The binder covered a largely helical patch on a SnoaL-like domain-containing protein from Actinomycetota. Exposed leucine and methionine side chains gave this surface a nonpolar center, with several aspartates along its border and a glutamine and a short nonpolar stretch of loop farther along. The starting design, a 64-residue minibinder, laid two helices across it.

Target sequence: MTVTTESRESRNIEATKAIYAAVPAGDLDTALHHLDPDVRITYYGTEKIPYAGDYRGIDEAMTFFAKVGQAIEIVEMEPWKFIAQGDDLATWGRQRFRRLATGHEWESEFAHIITLRDGRWLHFRDFMNSALTLQAFS

Starting binder sequence: SEYERLKDLYRRFVKINRKLLSEAIQELIDAGGTHPEKLMKVINIIRYTRRISKRFRKKIREAA

The two are predicted to dock like this:
Amino acid sequence: MTVTTESRESRNIEATKAIYAAVPAGDLDTALHHLDPDVRITYYGTEKIPYAGDYRGIDEAMTFFAKVGQAIEIVEMEPWKFIAQGDDLATWGRQRFRRLATGHEWESEFAHIITLRDGRWLHFRDFMNSALTLQAFS
Amino acid sequence: SEYERLKDLYRRFVKINRKLLSEAIQELIDAGGTHPEKLMKVINIIRYTRRISKRFRKKIREAA
Repeated sequence: MTVTTESRESRNIEATKAIYAAVPAGDLDTALHHLDPDVRITYYGTEKIPYAGDYRGIDEAMTFFAKVGQAIEIVEMEPWKFIAQGDDLATWGRQRFRRLATGHEWESEFAHIITLRDGRWLHFRDFMNSALTLQAFS
Repeated sequence: SEYERLKDLYRRFVKINRKLLSEAIQELIDAGGTHPEKLMKVINIIRYTRRISKRFRKKIREAA
């Protein structure tokens, strides 16, 4: 067995990959493990998107994940690139979603801007094609 | 401990999702009780809560 020393940037990318795997799988405690107690989650959109908003702390993060998991299935989560410097992380890629109430599927590119602290998400901003998302909830 | 952490998270999860369910039921009632998308929202909250609760209970048993 080989033990390697990882950079802060590498550990931050791996923590983010862990959350990306945990959320679609419904592995909520693993996702929460990677959040700072003072985490902030920001999802941009109007009230037509039931999980859009600004969520602070672990309980509100649970609320965000619940609203997501109750409204949609994340059919694919495909990050293409990760660029990390210190505790700042930018990642972008593609997701495919299905709206649970209607069965409608859509695909959208995303950009996530993430600040971490001690290897945990401190602030997560989800930039997504809001026009496509709003169409799915119209 | 891992056991105590998981039990605390599960308790908080249940409380949060009961509140979301109660709100969704009230929205359905306010819409006259026959709104298909509001009914599906209620059903999906129940499904989500049951699925995640099973996962929490399994992890709590494993940590005991």

The binder's first helix ran past target residues D29, D59, M62 and T63. Its second reached from the target's L100 and A101, over Q70, to G26 and D27. All structures and binding effects described here were computed, not measured.

## Variant 1: R12->L/F13->L/I16->V/L20->V

Four mutations were made together in the first helix. R12 had formed a salt bridge with target D59 and leaned on M62, F13 had touched target L28, I16 had rested on target D59, M62 and T63, and L20 had only grazed the surface.

The calculation disfavored the variant, and the starting sequence remained the working design. No reliable binding arrangement emerged. Losing a charge pair while shrinking three nonpolar side chains may have loosened the fit, but no single mutation could be blamed.

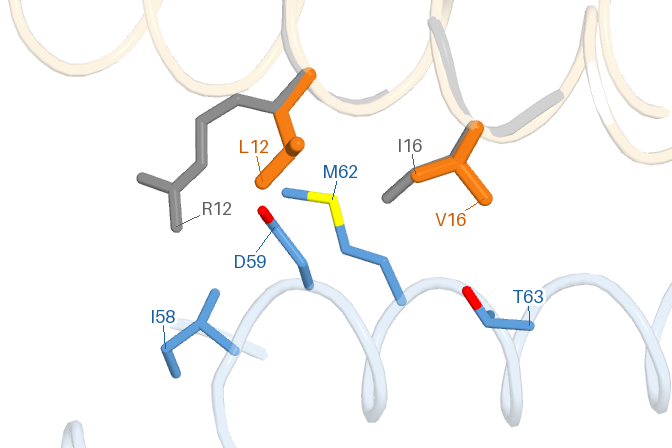
I16->V and R12->L overlaid on the earlier pose near target I58, D59, M62 and T63, with old side chains gray, new ones orange and target residues blue. Here and below, any dashes link polar atoms that lie close in one sampled model; the description keeps to bonds found in a majority of the models.

## Variant 2: I45->V

In the second helix, I45 lay against target Q70, and valine shortened it by one carbon. This was predicted to boost binding and entered the working design. V45 still met Q70, so the contacts did not explain the gain.

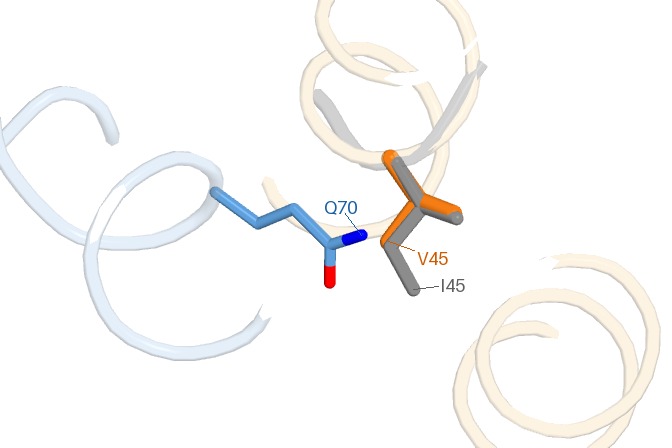
I45->V beside target Q70.

## Variant 3: I16->R

Arginine replaced the first-helix isoleucine that sat on target D59, M62 and T63. The variant was predicted to bind far worse and was discarded. It could not be placed on the target with confidence. Although D59 offered an opposite charge, a long, charged side chain probably fitted poorly in the close quarters beside M62.

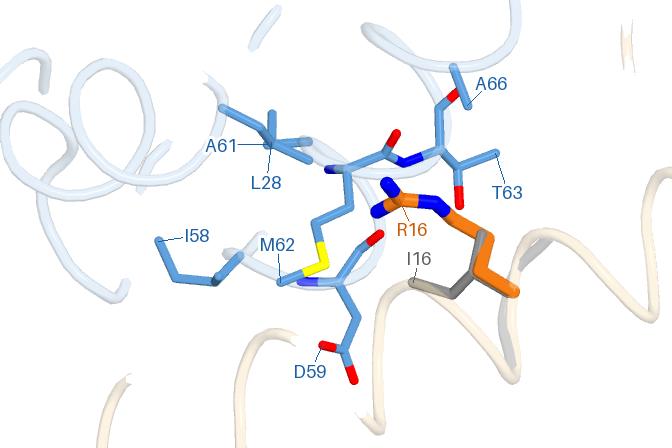
I16->R overlaid on the earlier pose, among target residues including D59, M62 and T63.

## Variant 4: N44->L

N44, a polar second-helix residue touching target L100, became leucine. The calculation favored the mutation, and it was carried forward. L44 reached both L100 and A101 in the target loop. Leucine likely matched these nonpolar neighbors better than an amide did, and it is also a better helix former than asparagine.

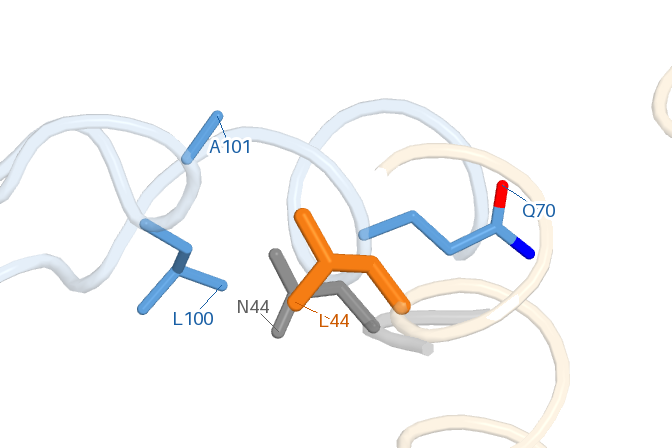
N44->L with target Q70, L100 and A101.

## Variant 5: Y48->V

Y48 in the second helix, which spread across target A66, G69 and Q70, was changed to valine. The mutation was predicted to be highly damaging and was dropped. The modelled complex became uncertain. Alanine and glycine leave a shallow spot on a helix that an aromatic ring can cover, and valine was probably too short to do so.

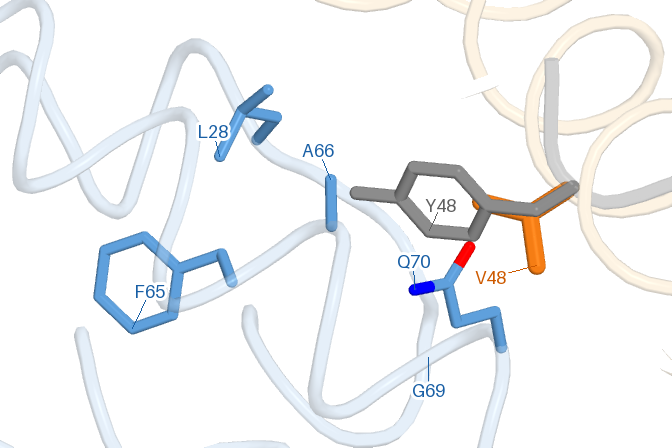
Y48->V facing target F65, A66, G69 and Q70.

## Variant 6: N17->V

Valine took the place of N17, a first-helix residue hydrogen-bonded to target Q70. This was predicted to diminish binding, so asparagine stayed. V17 made no lasting target contact, and binder R12 no longer leaned on target M62. The missing hydrogen bond may have mattered, or the branched side chain may have shifted how the helix sat.

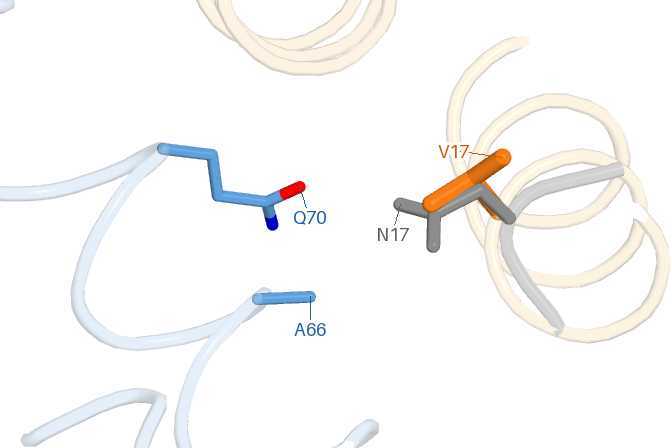
N17->V near target A66 and Q70.

## Variant 7: Q26->K

Q26, late in the first helix and without a consistent target partner, became lysine. The change was predicted to be advantageous and joined the working design. K26 had no such partner either. Added positive charge might have suited the acidic target or the binder's own nearby E23 and D30, but no interface contact accounted for the result.

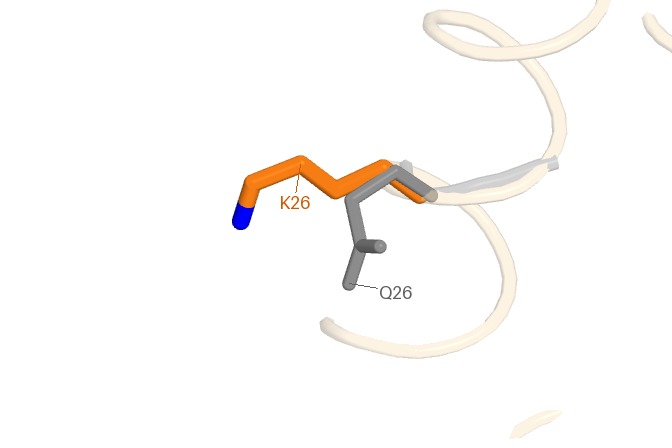
Q26->K, with no target residue close enough to draw.

## Variant 8: R50->V

The second-helix residue R50, which made no regular contact with the target, was mutated to valine. The calculation strongly disfavored this, and arginine was retained. V50 also stayed clear of the target, leaving the cause unresolved. Valine's weak helix propensity and the loss of a positive charge were both plausible contributors.

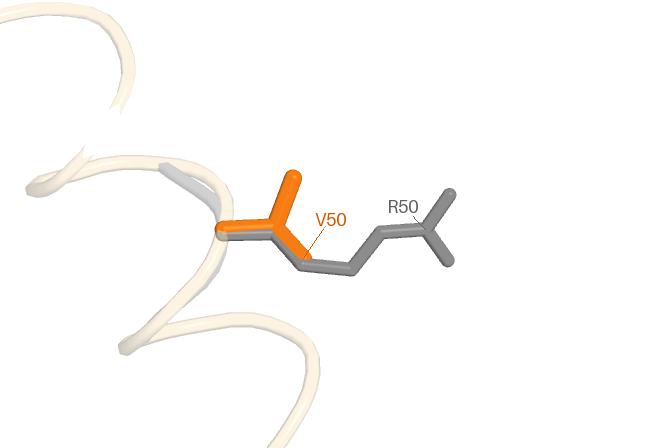
R50->V, with no target residue in drawing range.

## Variant 9: F13->W/L20->W/R51->L/F56->L

These mutations spanned both helices. F13 and F56 had both rested on target L28, while L20 had brushed target T63, A66 and K67, and R51 had skimmed target A25 and G26.

The variant was predicted to bind much worse and was set aside. It had no dependable pose. The tryptophans may have crowded the interface while leucine at 56 covered less of target L28, though these effects could not be separated.

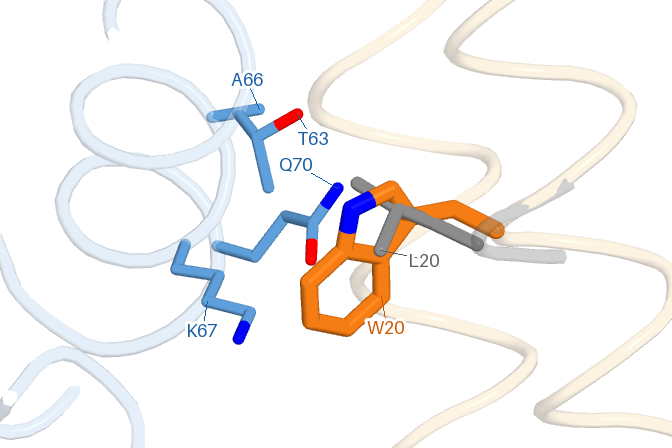
L20->W near target T63, A66, K67 and Q70.

## Variant 10: F56->W

Here only F56, a second-helix neighbor of target L28, was changed, becoming tryptophan. This was predicted to diminish binding sharply, and phenylalanine stayed. The binder's position was no longer well defined. The space beside L28 probably suited a phenyl ring better than the larger indole, so remaining aromatic was not enough.

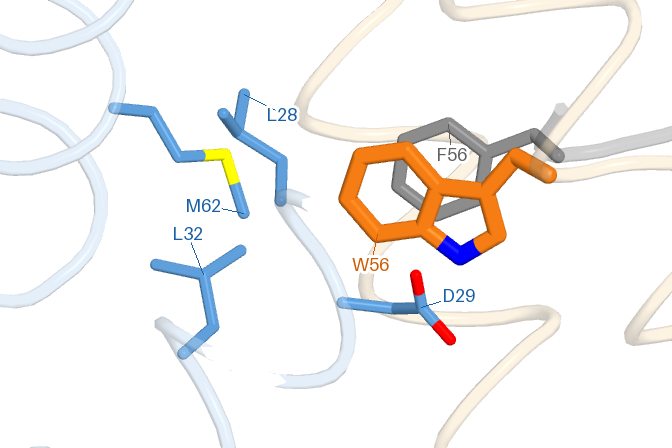
F56->W with target L28, D29, L32 and M62.

## Variant 11: L9->W

L9 in the first helix, which touched target M62, was enlarged to tryptophan. The calculation disfavored the variant, and it was not kept. W9 reached target D29, L32 and H33 as well as M62, and binder E2 no longer sat near the like charge of D29. These apparent gains did not explain the outcome. The bulky ring may have made its extra contacts at the cost of strain.

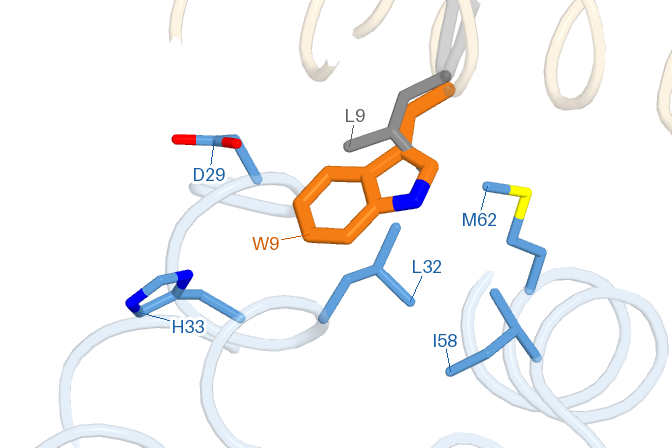
L9->W among target D29, L32, H33, I58 and M62.

## Variant 12: V45->A

V45, lying against target Q70, was trimmed to alanine. The mutation was predicted to be tolerated, with essentially no change, and the working design kept valine. A45 only just reached Q70, which suggested that this side-chain contact contributed little.

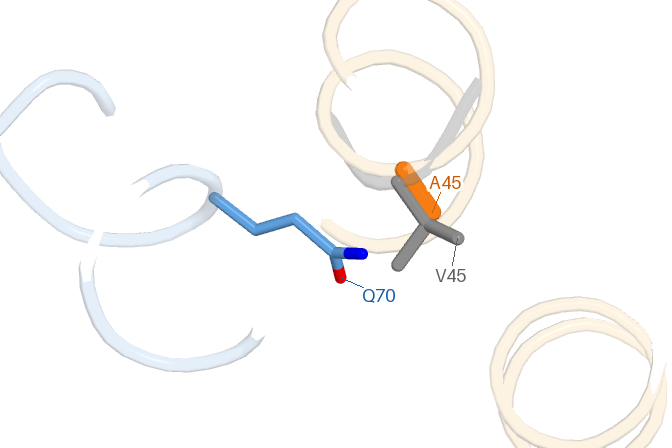
V45->A next to target Q70.

## Variant 13: R12->M

Methionine replaced R12, which had paired with target D59 and lain along M62. The variant was predicted to bind far worse and was rejected. M12 still touched both residues but could not form the salt bridge, and binder L9 lost its contact with target M62. The position apparently needed a positive charge as well as a long side chain.

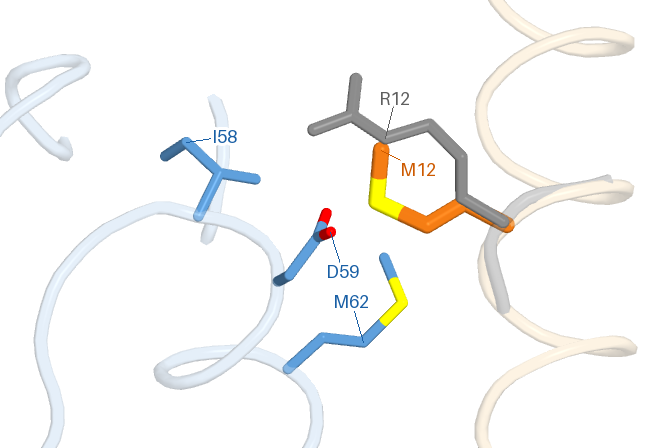
R12->M with target I58, D59 and M62.

## Variant 14: L9->Y/R12->M/L44->F/Y48->V

Each helix received two mutations. L9 and R12 had touched target M62, with R12 also bridging to D59. L44 had covered target L100 and A101, and Y48 had lain over target A66, G69 and Q70.

The combination was strongly disfavored by the calculation, leaving the working design unchanged. Its contacts could not be assigned reliably. R12->M and Y48->V had each been predicted to be very damaging alone and probably sufficed here, so little could be learned about the other two.

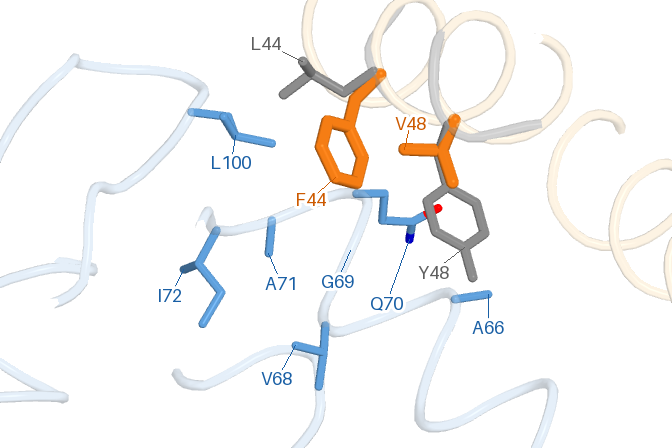
Y48->V and L44->F overlaid on the earlier pose, near target A66, G69, Q70 and L100.

## Variant 15: L9->Q/F13->I/I16->P/M40->R

This variant altered four nonpolar residues. In the first helix, L9 had met target M62, F13 target L28, and I16 target D59, M62 and T63. In the second, M40 had touched target A101.

The set was predicted to be severely damaging and was abandoned. No trustworthy complex was obtained. Proline in mid-helix was a likely culprit because it breaks backbone hydrogen bonding, but its effect was not isolated.

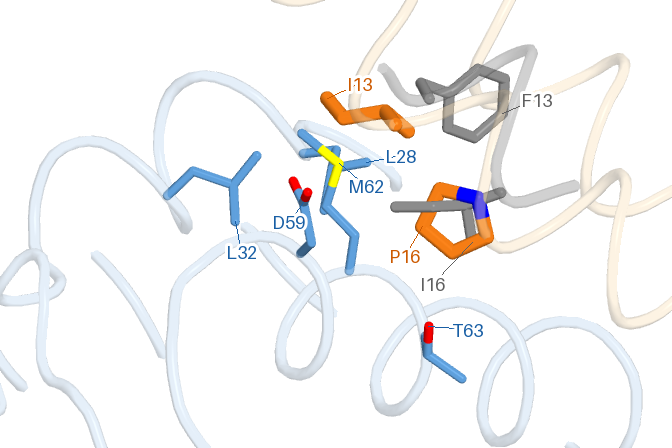
I16->P and F13->I overlaid on the earlier pose, with target L28, L32, D59, M62 and T63.

## Variant 16: R5->M

R5, near the start of the first helix, formed a salt bridge with target D29 and was exchanged for methionine. The mutation was predicted to diminish binding greatly, so arginine remained. The binder lacked a convincing placement afterward, suggesting that the charge pair had helped anchor this end of the helix.

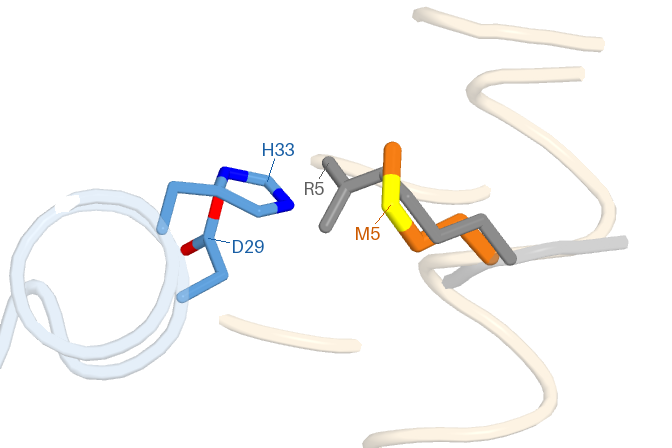
R5->M near target D29 and H33.

## Variant 17: Y10->F/N17->S/M40->R/V45->I

In the first helix, Y10 had no persistent target contact, and N17 by now only grazed target A66. In the second, M40 touched target A101, and V45, which reverted here to isoleucine, touched target Q70.

The variant was predicted to bind better, and all four mutations passed into the working design. F10 and S17 had no regular target partners, R40 and I45 kept their predecessors' contacts, and binder F13 gained one with target M62. A slightly reseated first helix or the added positive charge may have helped, but no one mutation could be credited.

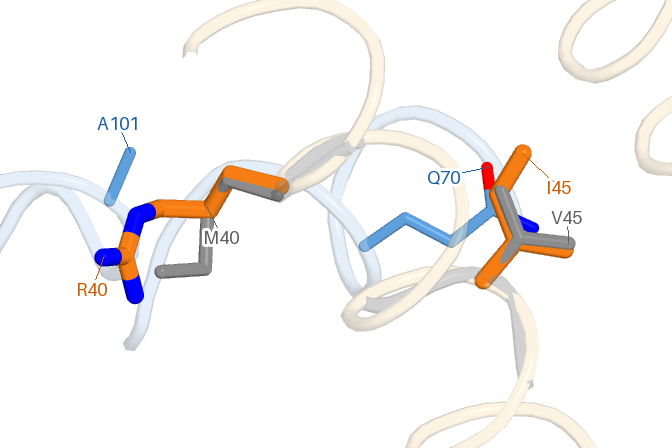
M40->R and V45->I with target Q70 and A101.

## Variant 18: E4->D

E4, early in the first helix and without a stable target contact, was shortened to aspartate. The calculation favored this mutation, and it was adopted. D4 kept the negative charge and likewise did not engage the target, so the interface offered no explanation.

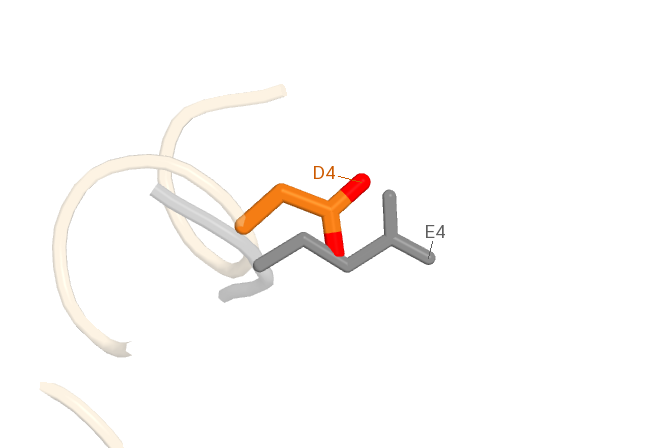
E4->D, with no target residue near enough to show.

## Variant 19: I16->V

I16, seated on target D59, M62 and T63, was shortened to valine. The variant was predicted to bind much worse, and isoleucine was kept. V16 held on to M62 and T63 but lost D59, while binder R12 and L20 picked up target I58 and T63, respectively. Together with the arginine result, this suggested a site closely matched to isoleucine's size and shape.

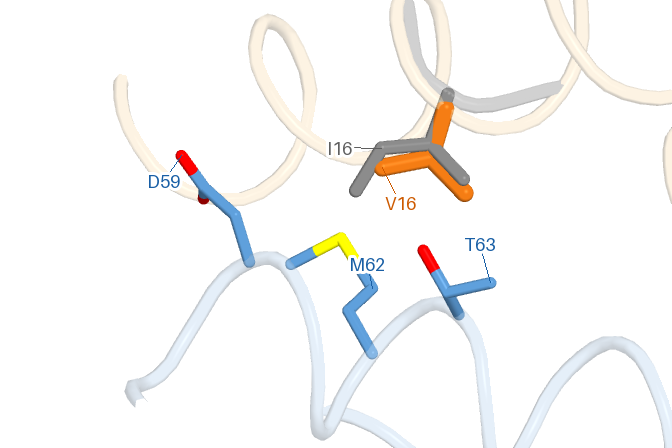
I16->V against target D59, M62 and T63.

## The resulting design

The best design overall was variant 18, which carried E4->D/Y10->F/N17->S/Q26->K/M40->R/N44->L relative to the start. It was predicted to bind far better than the starting design, and its interface was modelled with confidence.

Final binder sequence: SEYDRLKDLFRRFVKISRKLLSEAIKELIDAGGTHPEKLRKVILIIRYTRRISKRFRKKIREAA

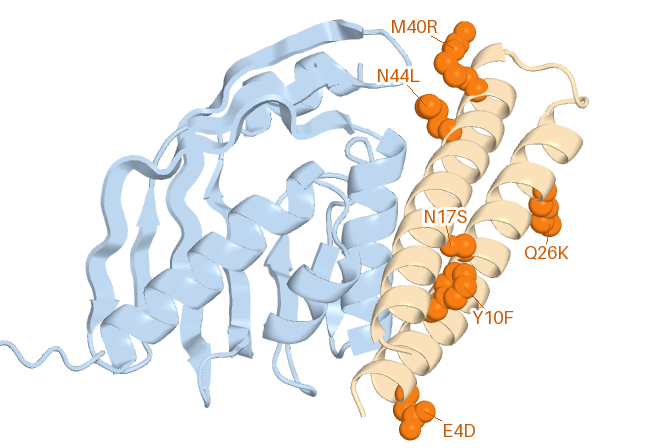
The whole final complex, with the target pale blue, the binder pale orange and side chains that differ from the start as orange spheres.

On the target's acidic border, the predictions favored positive binder residues: R5 opposite target D29 and R12 opposite target D59, neither of which methionine could replace. Binder K59 also paired with target D27 and D29, and binder R55 hydrogen-bonded to the target backbone at A25 and G26, although neither was varied.

On the nonpolar surface, the predictions favored closely fitted side chains. These were isoleucine at binder position 16 over target M62, tyrosine at 48 over target A66 and G69, phenylalanine at 56 near target L28, and leucine at 44 against target L100 and A101. Binder F13 and I52 also covered target L28 but were never tested alone, while position 45 accommodated aliphatic side chains of several sizes.

The calculations argued against neutralizing the binder's salt-bridging arginines, shrinking positions 16 or 48, placing arginine at 16, introducing tryptophan at 9 or 56, or putting valine at 17 or 50. The predicted gains came from leaving the central side chains intact while changing the edge of the interface and positions outside it.